# A nanobody against an Acinetobacter DUF1871 protein

The nanobody covered a mostly helical surface of the target, a DUF1871 domain-containing protein from Acinetobacter, where hydrophobic side chains lay among acidic ones. All structures and binding effects here were computed and would need testing in the laboratory.

Target sequence: MNTEDKSDFFIHQLHEILLKDWDPKNIQKKPEFEDEYDSYIEDLLDIFAEENASQTQIVELLLYIEDTLSLKPNEKRAVSVADKIWQAFEEFIS

Starting nanobody: QVQLVESGGGLVQAEGSLRLSCLVSGDASGILMMGWYRQAPGKQREFVARILGGSRTKYADSVRGRFTISKDNSKKTLYLQMGSLQPEDTAVYYCRLSSFGTYWGQGTQVTVSS

This is the structural model for those sequences.
């Protein structure tokens, strides 16, 4: 797999995790909204661009977004989703 | 190091078209997002368009339907096809790339005369 294919697959993984495993707005079955979380992928990329990127930063981001959406923070989901995101990142940089 | 070099800017009349190019050189492994921003004199730099991964695009409302972002991975080049240009599109256009860091080009001037 060349470099560009790995990058495209990583972005695909992030999109799928946010839409299928996180989905705080319950939109995964509404195809007209499939790109609703794409801006949050950009926020994740900002975390990964830092030399000190950490899984904790991902948990904090997810909880922050849930709060700004006026949802009850779901720490258990945020931790589980962050773990999946971190595993995808580790695969991408391996 | 990654270097971004924009080209294709110039002077064009209103309703005209331009195609901007952004050549990526150096160690650009892991390109995750590419995009275009612009800055008119005295204004803040503003978002124009970006590609996330292979095909996930987004456009500012002010350019939707007139501009098309695309990339050619084999040429390591990002494009912005600009149509129906108006004087308010006059700005320096900057290429942006996100990988393990954020990189900016030097900019290319687009001037749209009425």
């Amino acid at each position: 797999m060349n470099t560009e294919d790995k990058s495209d697959f990583f972005i695909h993984q992030l999109h799928e995790i946010l839409l299928k495993d996180w989905d705080p707005k319950n939109i995964q079955k509404k195809p007209e909204f499939e790109d609703e979380y794409d801006s949050y992928i950009e926020d994740l990329l900002d975390i990964f661009a830092e030399e000190n990127a950490s899984q904790t930063q991902i948990v904090e981001l997810l909880l922050y977004i849930e709060d700004t959406l006026s949802l009850k923070p779901n720490e258990k989901r945020a931790v589980s989703v962050a773990d999946k995101i971190w595993q995808a990142f580790e695969e991408f940089i391996s | 190091q990654v270097q971004l070099v924009e080209s294709g800017g110039g002077l064009v009349q209103a309703e005209g078209s331009l195609r901007l190019s952004c050549l990526v050189s150096g160690d650009a492994s892991g390109i995750l997002m590419m995009g275009w921003y612009r800055q008119a004199p005295g204004k803040q730099r503003e978002f124009v368009a970006r590609i996330l991964g292979g095909s996930r695009t987004k456009y500012a409302d002010s350019v939707r339907g007139r501009f098309t972002i695309s990339k050619d991975n084999s040429k390591k080049t990002l494009y912005l096809q600009m149509g129906s240009l108006q004087p308010e599109d006059t700005a320096v256009y900057y290429c942006r790339l996100s990988s393990f860091g954020t990189y900016w080009g030097q900019g290319t001037q687009v001037t749209v005369s009425s």

Numbering runs sequentially along each chain rather than by an antibody scheme. Replaced residues belong to the binder, and the partners they touched belong to the target. Each candidate was built on the best design so far, called the parent.

## CDR1 and CDR2 along the helices

The first candidate carried Ser29→Asn + Arg56→Asn. Ser29 had grazed Thr3, while Arg56 had hydrogen-bonded to His15 and formed salt bridges with Glu34 and Asp38. Next to the parent, this variant was predicted to bind far worse. Asn29 still grazed Thr3, and Asn56 hydrogen-bonded to Asp38. The short, neutral amide gave up His15 and the salt bridges, a likely cost.

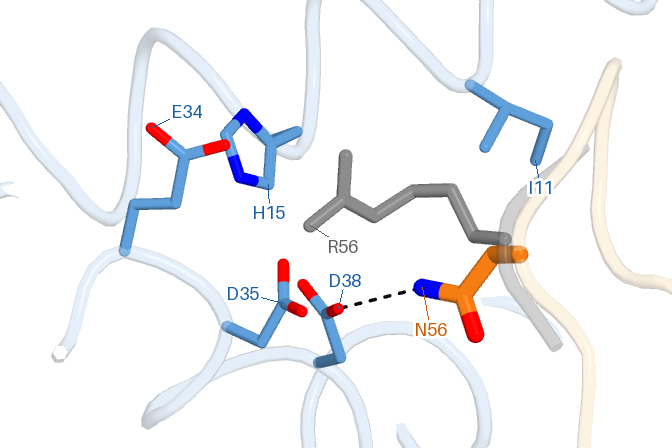
Arg56→Asn near His15, Glu34 and Asp38, with the old side chain gray, the new one orange and target residues blue. These views use one predicted model apiece and draw its polar contacts as dashes; the description keeps to bonds found in a majority of the models.

Gly30→Ser + Leu52→Val changed a glycine that skimmed Thr3, Ser7 and Phe92, and a leucine resting against Ile11 and Ile41. Compared with the parent, the binder showed a large loss of predicted affinity. It could not be placed reliably, so no contacts explained the result, although valine may have been too short for the isoleucines.

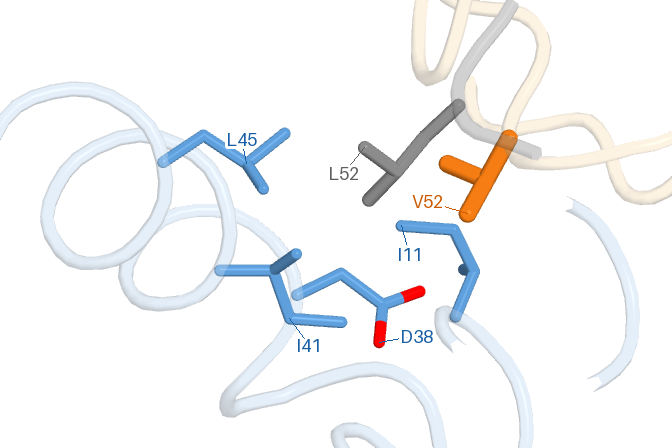
Leu52→Val near Ile11, Ile41 and Leu45.

Leu52→Phe + Gly53→Leu enlarged that same leucine and its neighbor, which had brushed Asp8 and Ile11. Expected binding was far weaker than the parent's. The binding mode was again uncertain; two bulkier side chains may have crowded CDR2.

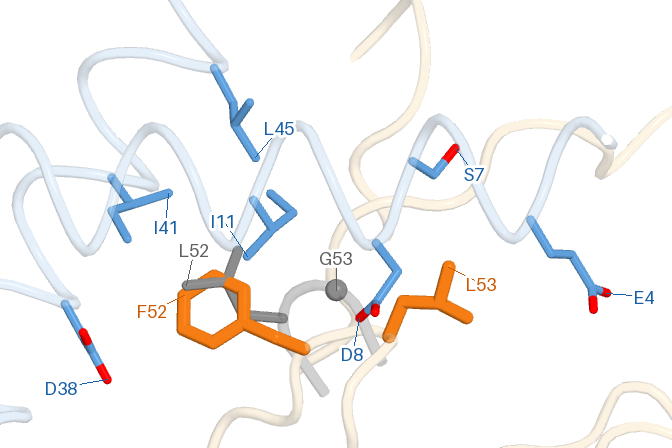
Leu52→Phe + Gly53→Leu near Asp8, Ile11 and Ile41.

## The Asp8 region and the hydrophobic patch

In Gly54→Ser + Gly101→Arg, Gly54 had made a backbone hydrogen bond to Asp8, and Gly101, in CDR3, had just reached Ala49. The variant was predicted to bind better than the parent and took its place. Ser54 kept the backbone bond and also bonded to Asp8 through its hydroxyl, while Arg101 found no lasting partner. Binder Leu52 traded Ile11 for Glu42. The hydroxyl plausibly helped, though arginine's charge might also have suited this acidic target.

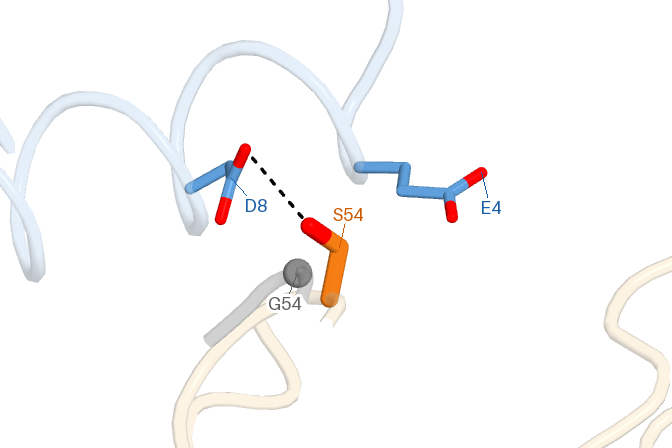
Gly54→Ser beside Glu4 and Asp8.

Gly30→Leu + Ser98→Ile replaced the glycine near Thr3 and Phe92 and a CDR3 serine with no stable contact. The binder gained predicted affinity and became the new parent. Leu30 settled against Thr3, Lys6 and Phe92, and Ile98 against Leu45. Covering more nonpolar surface probably outweighed binder Arg56 losing its bonds to His15 and Glu34, but neither replacement was tested alone.

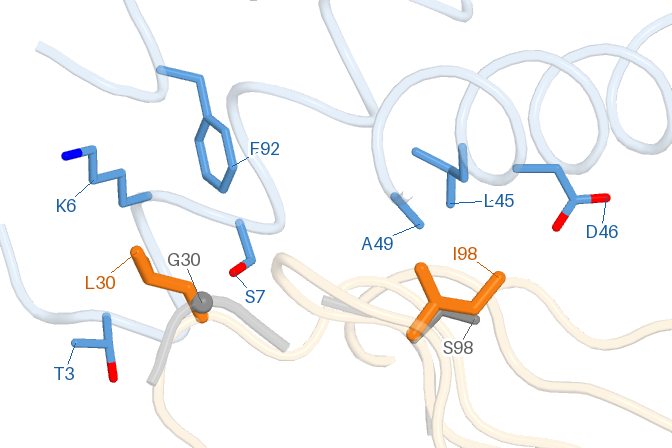
Gly30→Leu + Ser98→Ile near Thr3, Lys6, Leu45 and Phe92.

Leu52→Phe + Ser54→Lys altered the leucine now lying on Ile41 and Glu42 and the serine bonded to Asp8. Modelled binding was weaker than the parent's. Phe52 also reached Ile11, Asp38 and Leu45, and Lys54 formed salt bridges with Asp5 and Asp8 in place of the hydroxyl bond. These richer contacts did not explain the decline.

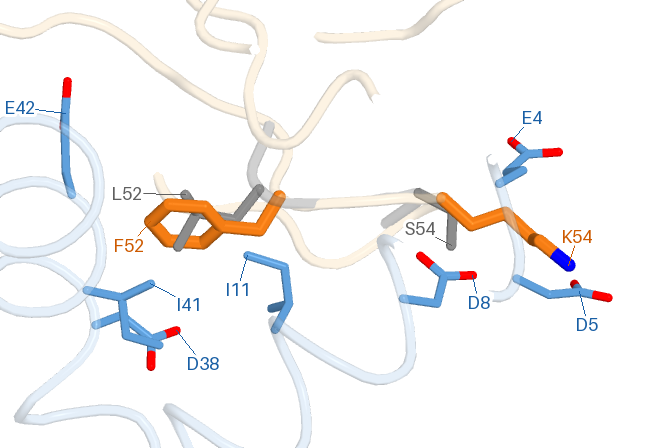
Leu52→Phe + Ser54→Lys near Asp5, Asp8, Ile11 and Ile41.

Phe100→Leu + Thr102→Ser changed two CDR3 residues: Phe100 had leaned on Ile93, and Thr102 had grazed Ala49. The variant was predicted to bind better than the parent, and both replacements were carried forward. Leu100 lay against Phe92 instead, and Ser102 still only grazed Ala49. Leucine may have fitted beside the target's ring more comfortably, although its effect was not isolated.

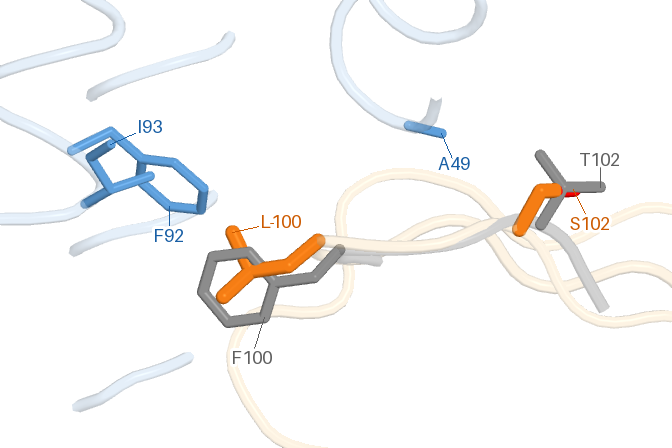
Phe100→Leu + Thr102→Ser near Ala49, Phe92 and Ile93.

## The acidic rim and CDR1

Arg56→Tyr + Ser102→Tyr replaced the arginine that lay against His15 and paired with Asp38, along with the serine near Ala49. Relative to the parent, predicted affinity fell sharply. Tyr56 touched Ile11 and His15 and hydrogen-bonded to His12, while Tyr102 merely brushed Ala49 and Glu50. As with Asn56, losing the positive charge beside Asp38 was a likely cause.

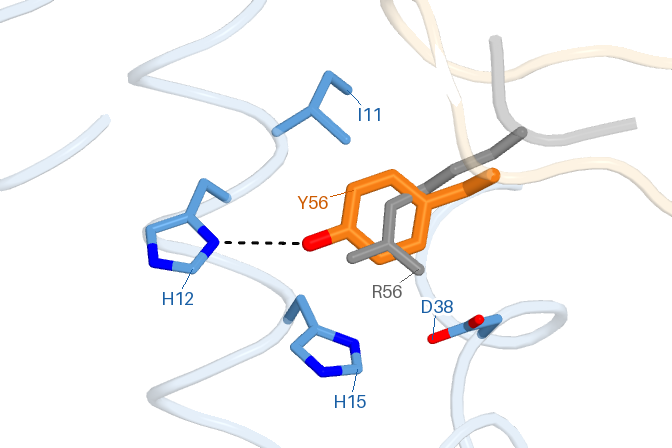
Arg56→Tyr among Ile11, His12, His15 and Asp38.

In Ile31→Val + Arg96→Tyr, Ile31 had bonded to Ser7 through its backbone, and Arg96 had formed a salt bridge with Asp46. Expected binding was weaker than the parent's. Val31 preserved the backbone bond, but Tyr96 had no steady partner, which pointed to the missing salt bridge.

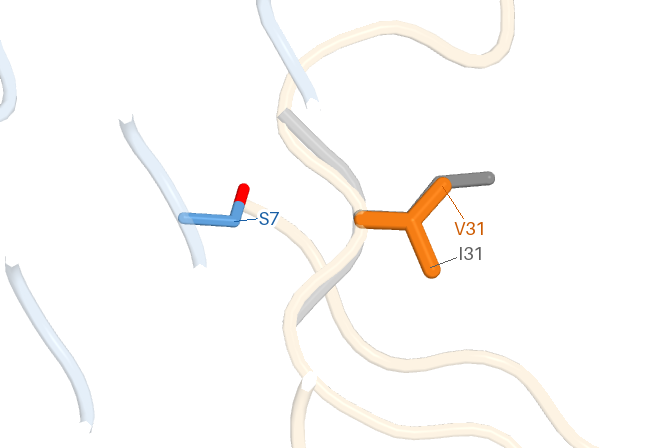
Ile31→Val beside Ser7.

Leu30→Tyr + Ile98→Tyr put rings where leucine had met Thr3, Lys6 and Phe92 and isoleucine had met Leu45. This variant was predicted to bind worse than the parent. Tyr30 lost Lys6, while Tyr98 kept Leu45 and hydrogen-bonded to Asp46. Binder Ile31 lost its backbone bond to Ser7, suggesting that the added bulk had displaced CDR1.

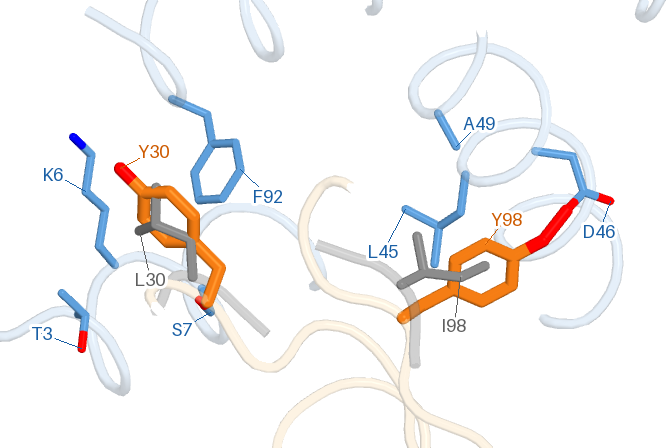
Leu30→Tyr + Ile98→Tyr near Thr3, Lys6, Leu45, Asp46 and Phe92.

## CDR2 and CDR3 around the central helices

Gly53→Leu + Arg101→Gly changed the glycine near Asp8 and Ile11 and an arginine that lightly touched Ala49 and Glu51. Against the parent, the binder showed a large loss of computed affinity. No dependable complex emerged. Since the starting design had docked with Gly101, Leu53 was the likelier culprit.

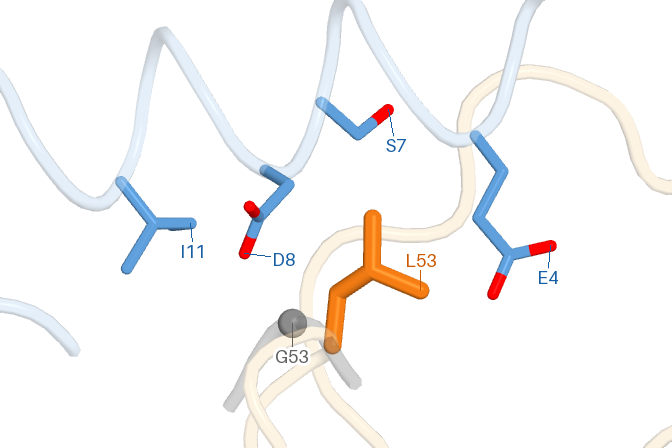
Gly53→Leu near Ser7, Asp8 and Ile11.

Leu52→Ser + Arg96→Met removed the leucine on Ile41 and Glu42 and the arginine paired with Asp46. Expected binding was far weaker than the parent's. The binder's position was uncertain, perhaps because hydrophobic contact and a charge pair were given up together.

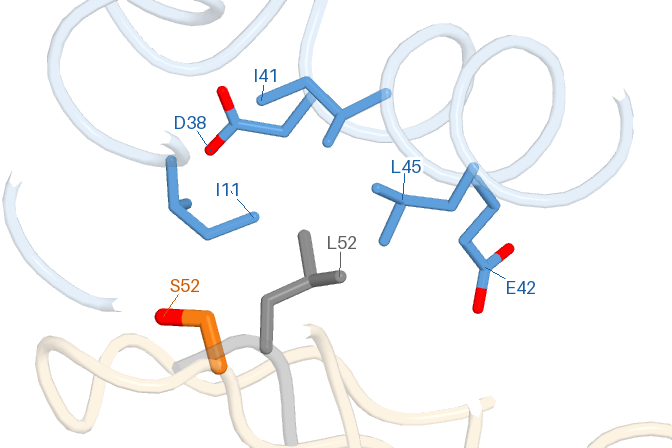
Leu52→Ser near Ile11, Ile41 and Glu42.

## The Phe92 patch and the Ile41 region

In Leu32→Phe + Leu100→Tyr, Leu32 had nestled among Ser7, Phe10, Ile11, Leu45 and Phe92, and Leu100 had rested on Phe92. The variant was predicted to bind far worse than the parent. Phe32 kept the same neighbors, but Tyr100 only skimmed Phe48, Ala49, Phe92 and Ile93. A ring may have been too large for the position 32 pocket, or tyrosine poorly suited to the nonpolar patch.

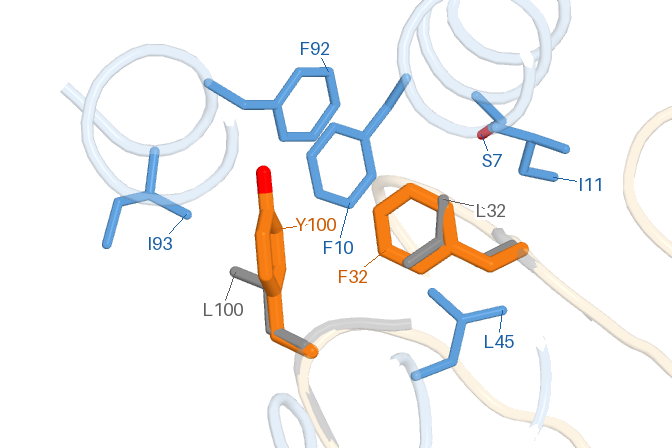
Leu32→Phe + Leu100→Tyr near Phe10, Ile11, Leu45 and Phe92.

Arg56→Pro + Leu100→Phe replaced the arginine at His15 and Asp38 and returned the leucine on Phe92 to its original identity. Predicted affinity dropped far below the parent's. Phe100 contacted Phe92 and Ile93, whereas Pro56 held no contact. The lost salt bridge probably mattered, and proline may also have strained CDR2.

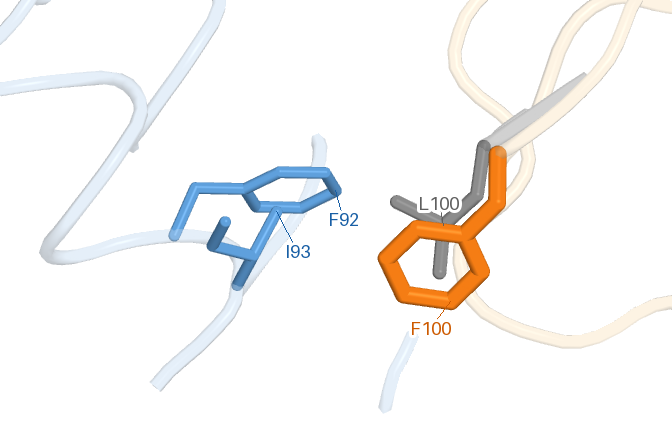
Leu100→Phe beside Phe92 and Ile93.

Leu52→Arg + Ser54→His changed the residues facing Ile41, Glu42 and Asp8. Modelled binding was much weaker than the parent's. Arg52 kept Ile41 and paired with Asp38, but His54 let go of Asp8, and binder Arg56 slipped off His15. The new charge pair apparently could not offset these losses.

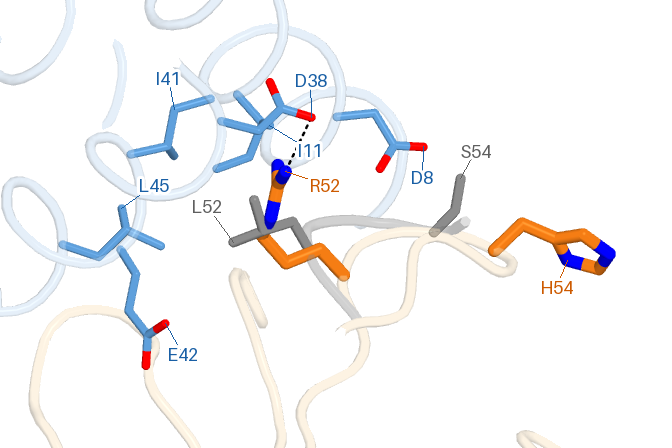
Leu52→Arg + Ser54→His near Asp8, Asp38, Ile41 and Glu42.

Leu32→Tyr + Leu52→Gly altered the leucine in the pocket by Phe10 and Leu45 and the one on Ile41. Next to the parent, the variant was predicted to bind far worse. Its placement was unreliable. A hydroxyl in a greasy pocket or a gap over Ile41 could have been responsible.

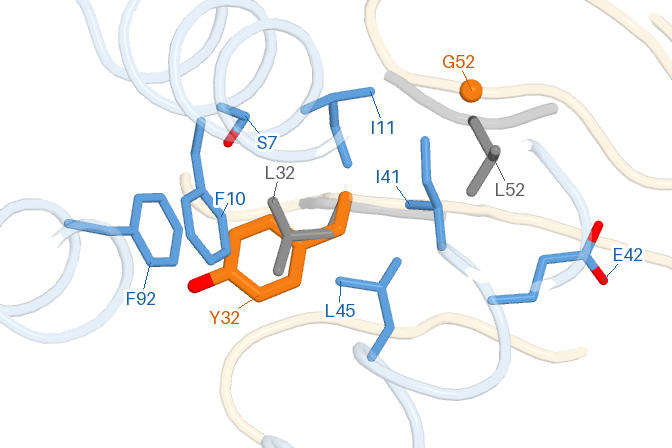
Leu32→Tyr + Leu52→Gly, overlaid on the parent's pose, near Phe10, Ile11, Ile41 and Leu45.

Ser29→Ala + Leu100→Gly trimmed side chains that had rested on Thr3 and Phe92, respectively. The binder lost predicted affinity relative to the parent. Ala29 no longer held Thr3, and Gly100 only brushed Phe48 and Ala49, so reduced surface coverage was the probable reason.

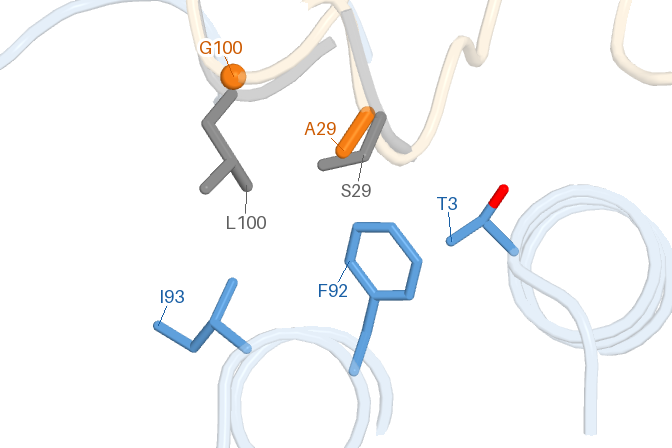
Ser29→Ala + Leu100→Gly near Thr3, Phe92 and Ile93.

Leu52→Asn + Gly53→Leu changed the leucine on Ile41 and Glu42 and the glycine near Asp8 and Ile11. Expected binding was far weaker than the parent's. As with every Leu53 candidate, no trustworthy binding mode was found, suggesting little room there, though polar Asn52 may have contributed.

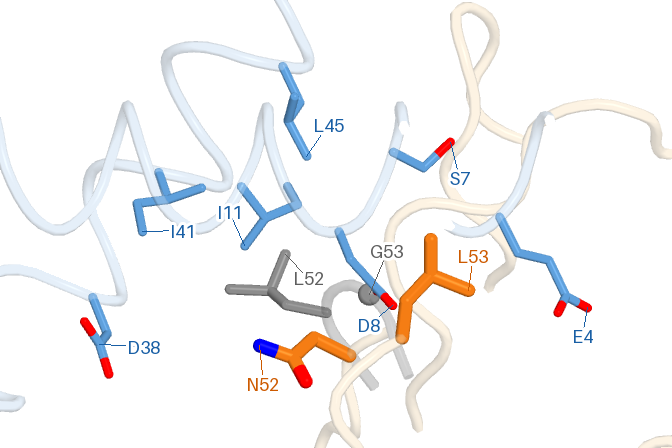
Leu52→Asn + Gly53→Leu near Asp8, Ile11 and Ile41.

## The interface as a whole

The best design carried Gly30→Leu + Gly54→Ser + Ser98→Ile + Phe100→Leu + Gly101→Arg + Thr102→Ser. It was predicted to bind far better than the starting nanobody, with a confidently modelled interface.

Final sequence: QVQLVESGGGLVQAEGSLRLSCLVSGDASLILMMGWYRQAPGKQREFVARILGSSRTKYADSVRGRFTISKDNSKKTLYLQMGSLQPEDTAVYYCRLISLRSYWGQGTQVTVSS

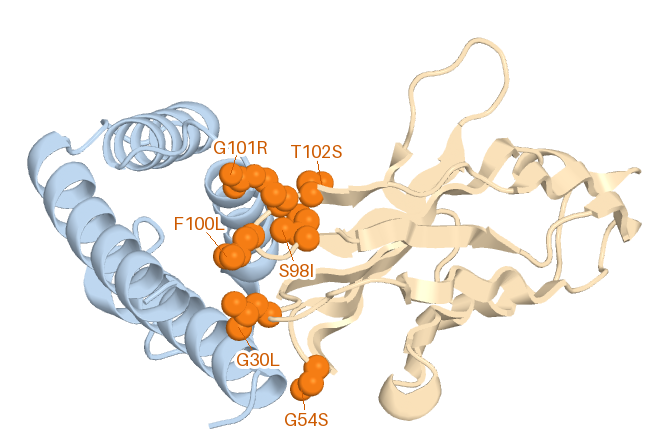
The final complex, with the target pale blue, the binder pale orange and side chains that differ from the start as orange spheres.

The predictions favored medium-sized aliphatic side chains over the target's hydrophobic surface: binder Leu32 in the pocket of Phe10, Ile11, Leu45 and Phe92, Leu30 and Leu100 on Phe92, Leu52 on Ile41, and Ile98 on Leu45. Around these, they favored binder Arg50, Arg56 and Arg96 pairing with target Glu42, Asp38 and Asp46, respectively. Small, polar Ser54 suited target Asp8, and the backbone of binder residue 31 held target Ser7.

Because replacements came in pairs, blame at any one position remained an inference. Still, the predictions argued against aromatic rings in place of those aliphatic residues, shrinking or polarizing binder position 52, putting leucine in place of Gly53, enlarging Ser54, and removing the charge of Arg56 or Arg96.